Designing a minibinder for a TrmB family regulator

A surface that mixes charged side chains with an exposed aromatic ring poses two problems at once. A binder must offer the charges partners that compete with water, and it must fit closely around the ring. The site considered here, on a TrmB family transcriptional regulator from Haloferacaceae, is such a surface. All structures and outcomes described are computed, and none is measured by experiment.

The target sequence is: MSTAVDTDISEHEAVESLERLGLSNYAAQVFVALQSLNVGTAKQIHEETDVPRSQVYGAAEELADFGLVEIQKSTPKRYRSVSLDTARRQFAERLKRESDRAFSFLKAQRGTQVDGEMRGDVWITHGRDPVHNRVVNLPVRRPRRYSSLLHRLHWSRRSSRRPSSRRPSPSRSASSARVRP

The starting design, a 94-residue minibinder, is: SSELKERLEELFDEIEKKPGMDDKDWDELEDLVIELFSRLDPEEREELKKMIYSRLEELDDVIKTRDLSDEEREEFMNDVKGMRKLVDDVIEAQ

On the binder's second helix, Asp23 hydrogen-bonds to target His46, and Trp26 lies against target Arg53, Ser54 and Tyr57. Binder Asp27 forms salt bridges with target Lys43 and Arg53, Glu30 pairs with the same arginine, and Ile34 rests on target Thr75 and Pro76.

On the fourth helix, Asn78 hydrogen-bonds to target Gln55. Binder Lys85 and Leu86 lean on target Tyr57, with Lys85 also pairing with target Glu61. Binder Asp89 and Glu92 pair with target Lys77, and Asp89 hydrogen-bonds to target Tyr79. Each trial makes substitutions in the working design, meaning the best binder so far.

Trial 1 changes Glu92 to Pro, and the predicted effect on binding is about neutral. The salt bridge to target Lys77 disappears and the binder shifts, which suggests that this pairing near the binder's end is dispensable. With nothing gained, Glu92 stays.

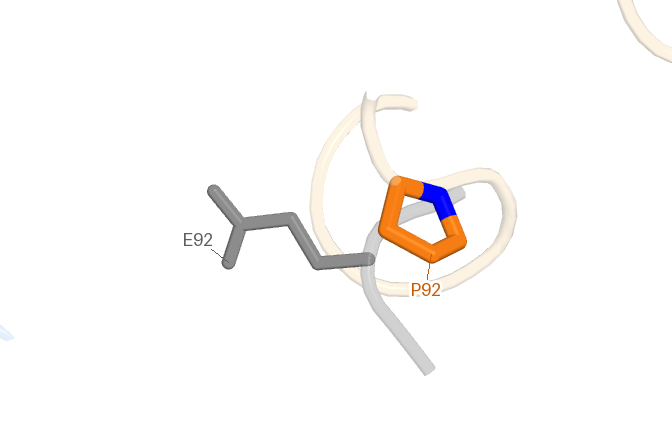
Glu92 to Pro, with the old binder laid onto the new pose, the old side chain gray and the new one orange; target residues, blue in other close-ups, are too distant to appear. In every panel, a dashed line is a polar contact in that particular model; the description keeps to bonds found in a majority of the models.

If Lys85 to Met is introduced, as in trial 2, binding is expected to weaken. Lysine lays its hydrocarbon stem on target Tyr57 and offers its charged tip to target Glu61. Methionine can imitate only the stem, which may be why the variant has no reliable placement on the target. Lys85 is retained.

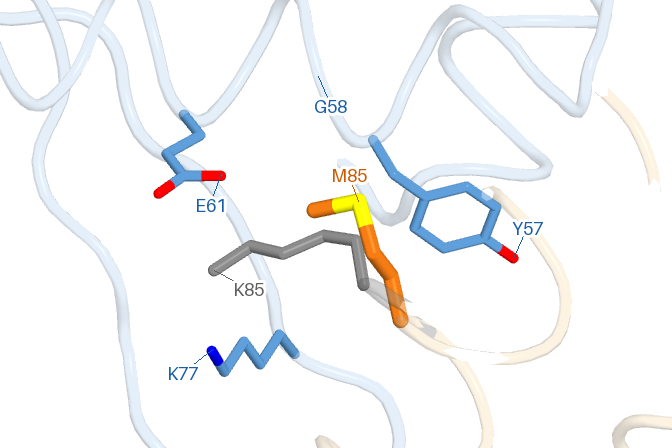
Lys85 to Met, with target Tyr57, Gly58, Glu61 and Lys77.

In trial 3, with Trp26 to Ala and Glu74 to Tyr, predicted binding strength is lower than for the working design. How the variant sits is uncertain. Binder Glu74 has no steady contact to lose, so removing the broad tryptophan ring from target Arg53, Ser54 and Tyr57 is the likelier cause, though the effects cannot be separated. Neither substitution is kept.

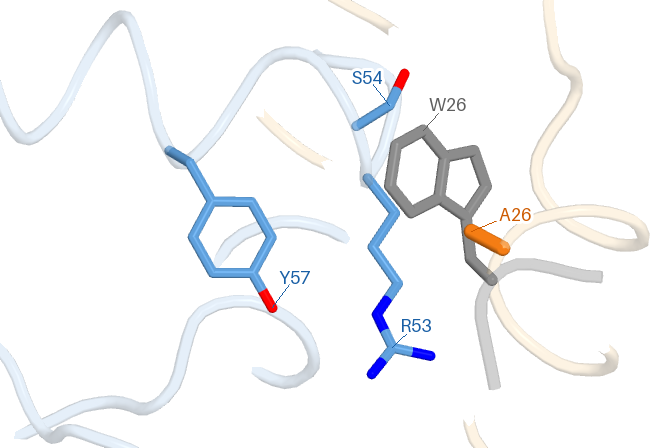
Trp26 to Ala, with target Arg53, Ser54 and Tyr57.

After Glu6 to Arg and Lys85 to Met in trial 4, the binder is predicted to hold the target more loosely. Position 6, on the first helix, makes no lasting contact in either form. In a shifted pose, Met85 still touches target Tyr57, but the salt bridge to target Glu61 is gone. As in trial 2, the lysine's charge seems to matter, and the pair is dropped.

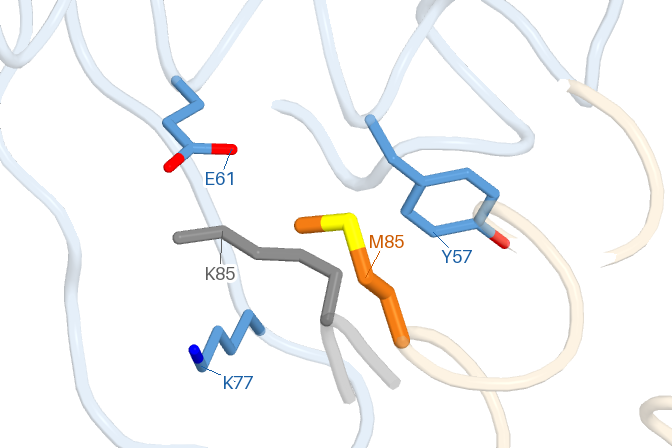
Lys85 to Met, with target Tyr57, Glu61 and Lys77.

Trial 5 combines Ser38 to Ala with Asp88 to Gly, and the computed effect on binding is favorable. These positions, on the second and fourth helices, have no steady hold on the target before or after, so the contacts do not explain the gain. Neither can be credited alone, and both enter the working design.

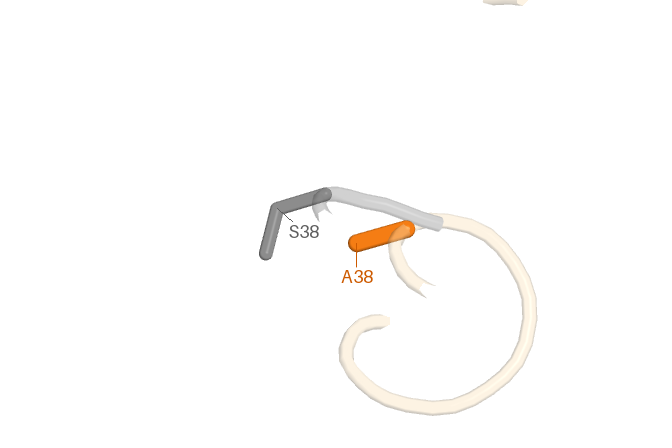
Ser38 to Ala, with no target residue near enough to be drawn.

If Asn78 to Asp is made, as in trial 6, the prediction is impaired binding. Aspartate still touches and hydrogen-bonds to target Gln55, and binder Glu92 even gains a salt bridge to target Lys73. The contacts leave the loss unexplained, although drawing a charge out of water to meet a neutral partner may be costly. Asn78 remains.

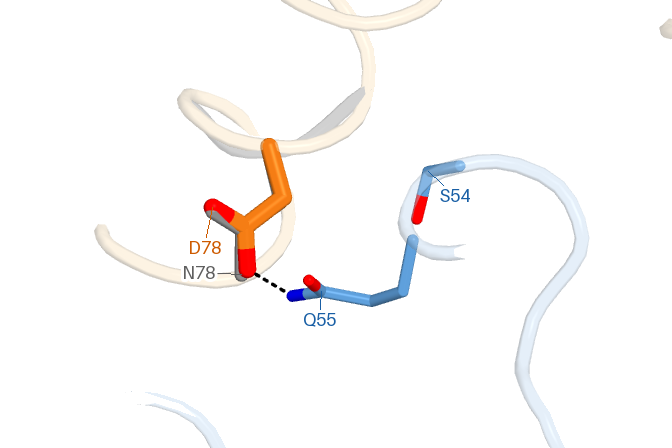
Asn78 to Asp, with target Ser54 and Gln55 and the old binder laid onto the new pose.

For Asp27 to Ile with Asp89 to Glu, in trial 7, modelled binding strength is far below that of the working design. No dependable pose emerges. Isoleucine cannot replace the salt bridges to target Lys43 and Arg53, while glutamate lengthens the side chain that meets target Lys77. The lost charge is a plausible cause, but either substitution could contribute, and both are discarded.

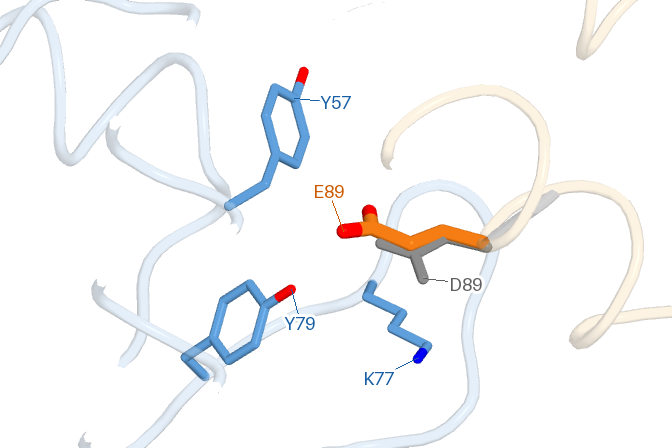
Asp89 to Glu, with target Tyr57, Lys77 and Tyr79 and the variant laid onto the earlier pose.

After Ile34 to Val and Glu74 to Asp in trial 8, the binder's predicted grip is much looser, and its position becomes uncertain. Each side chain loses just one carbon. Valine may fall short of target Thr75 and Pro76, while aspartate, at a position without steady contact, may make the fourth helix less stable. The working design is unchanged.

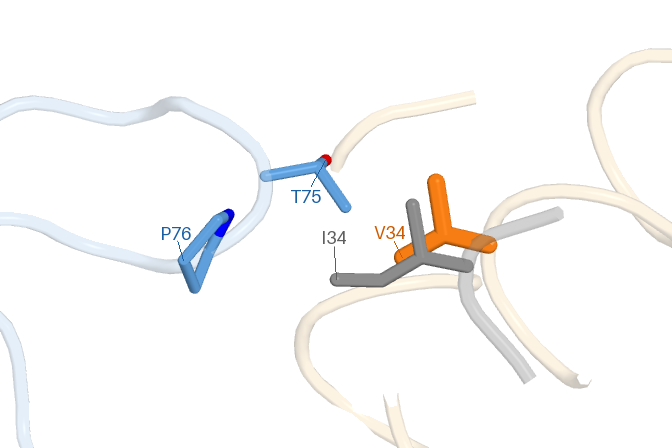
Ile34 to Val, with target Thr75 and Pro76.

Trial 9 changes Leu86 to Met, with a favorable predicted effect on binding. Both residues lie against target Tyr57, and the gain comes although binder Glu30 loses a contact with target Pro76. Methionine is unbranched and flexible, and its sulfur interacts well with aromatic rings, so it may fit the tyrosine more closely. Met86 is carried forward.

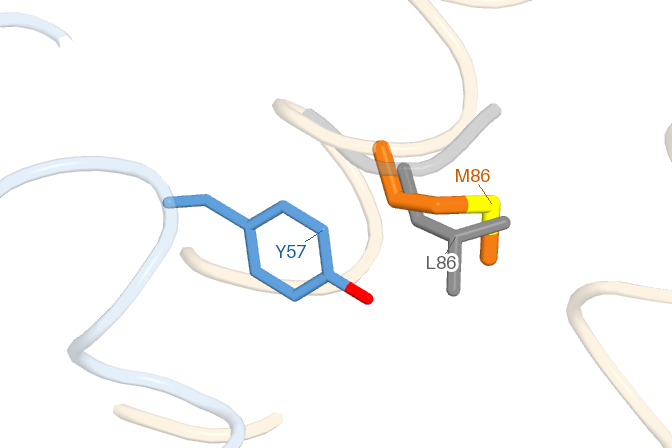
Leu86 to Met, with target Tyr57.

If Asp23 to Val is introduced, as in trial 10, binding is expected to suffer greatly. Valine's side chain cannot make the hydrogen bond to target His46, and the variant finds no convincing placement. This polar contact probably helps anchor the second helix. Asp23 stays.

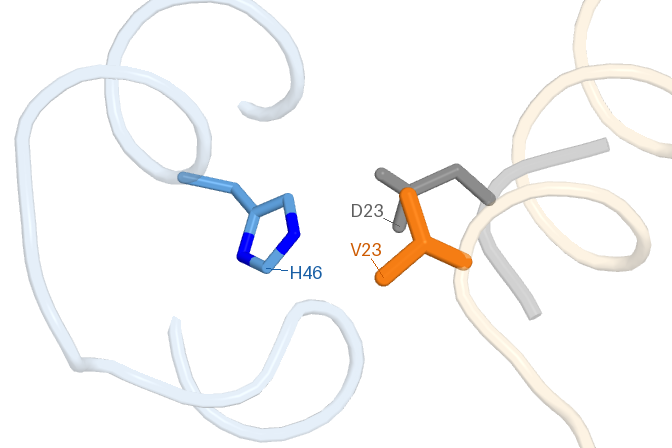
Asp23 to Val, with target His46.

With Asp89 to Asn, in trial 11, computed binding strength is higher than for the working design. The residue still lies against target Lys77, but a hydrogen bond replaces the salt bridge. Binder Glu92 also pairs with that lysine, so a neutral amide may keep the contact while easing repulsion between neighboring acids. Asn89 joins the working design.

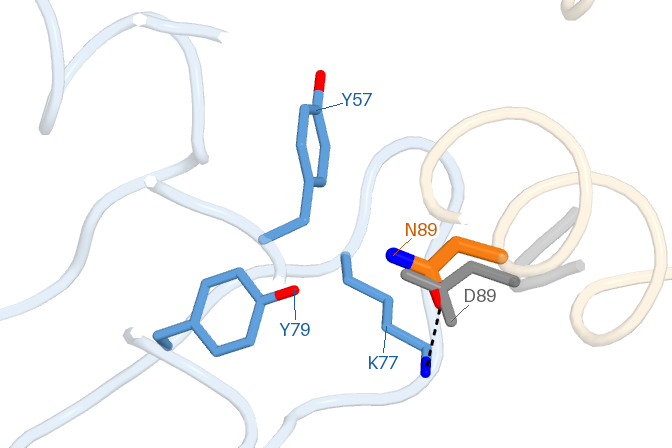
Asp89 to Asn, with target Tyr57, Lys77 and Tyr79.

After Glu9 to Gln and Met86 to Gln in trial 12, the binder is predicted to hold on far less tightly. Position 9 has no steady target contact either way. Gln86 still touches target Tyr57 and adds a hydrogen bond to it, but that bond may not repay the cost of partly burying a polar group. The effect of Gln86 is not isolated here, and both substitutions are set aside.

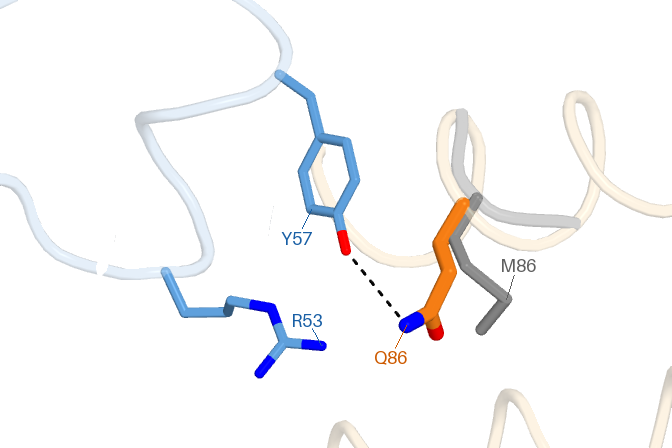
Met86 to Gln, with target Arg53 and Tyr57 and the old binder laid onto the new pose.

Trial 13 pairs Asp23 to Ser with Asp79 to Asn, and the modelled effect on binding is strongly unfavorable. The shorter, neutral serine only grazes target His46 and loses the hydrogen bond, whereas position 79 brushes target Ser54 in both forms. Together with trial 10, this points toward position 23, without clearing the other substitution. Neither is adopted.

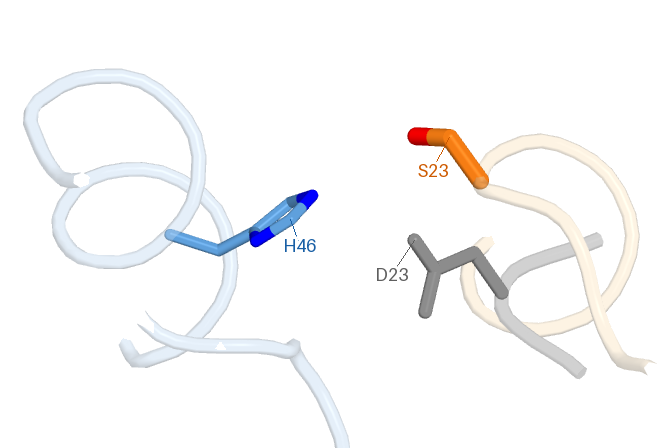
Asp23 to Ser, with target His46.

If Gly82 to Leu is made, as in trial 14, the prediction is a large loss of binding. This glycine on the fourth helix sits just within reach of target Ser54 and Tyr57, and with leucine the binder cannot be placed reliably. There is probably no room for a bulky side chain where the helix passes so close. Gly82 is kept.

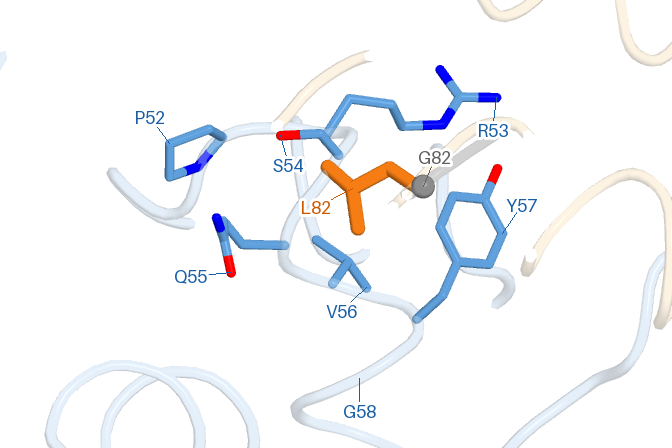
Gly82 to Leu, with target Pro52 through Gly58 and the variant laid onto the earlier pose.

For Asp23 to Pro with Glu30 to Asp, in trial 15, predicted binding strength is far lower than for the working design, and the pose is in doubt. Proline gives up the hydrogen bond to target His46, while the shorter acid at position 30 may struggle to reach target Arg53. Their shares of the loss are unknown, and both are rejected.

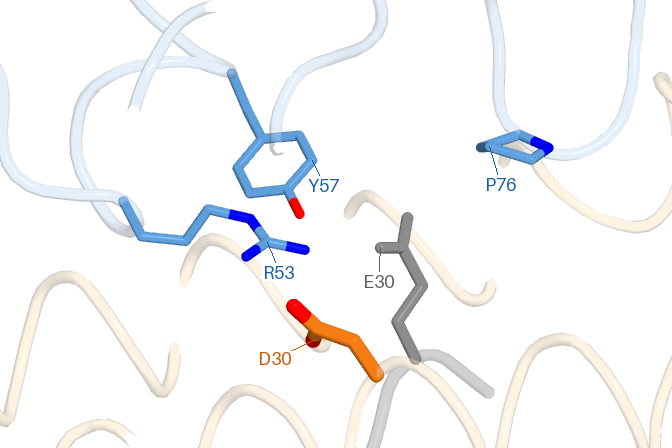
Glu30 to Asp, with target Arg53, Tyr57 and Pro76 and the variant laid onto the earlier pose.

The best design overall carries Ser38 to Ala, Leu86 to Met, Asp88 to Gly and Asp89 to Asn. Its interface is modelled with confidence, and it is predicted to bind far better than the starting design.

Its sequence is: SSELKERLEELFDEIEKKPGMDDKDWDELEDLVIELFARLDPEEREELKKMIYSRLEELDDVIKTRDLSDEEREEFMNDVKGMRKMVGNVIEAQ

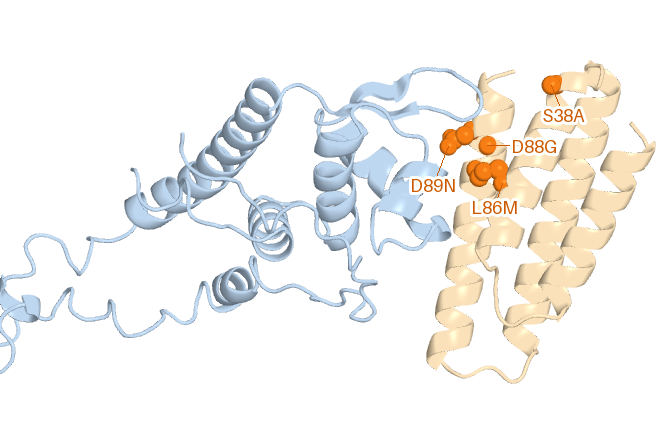
The whole final complex, with the target pale blue, the binder pale orange and the side chains that differ from the start as orange spheres.

On the binder's second helix, the predictions favor acids facing the target's basic residues: Asp23 for His46, Asp27 for Lys43 and Arg53, and Glu30 for Arg53. They also favor large nonpolar side chains, with Trp26 against target Arg53 and Tyr57, and Ile34 against target Thr75 and Pro76. Of these positions only 23 is tested alone, so the others are less certain.

On the fourth helix, they favor neutral amides at 78 and 89 for target Gln55 and Lys77, lysine at 85 for target Glu61, and flexible, nonpolar methionine at 86 for target Tyr57. Ala38 and Gly88 are favored as a pair, while Glu92 appears replaceable. The changes to avoid are removing the charge at 23 or 85, adding an acid at 78, putting bulk at 82 and, probably, making 86 polar.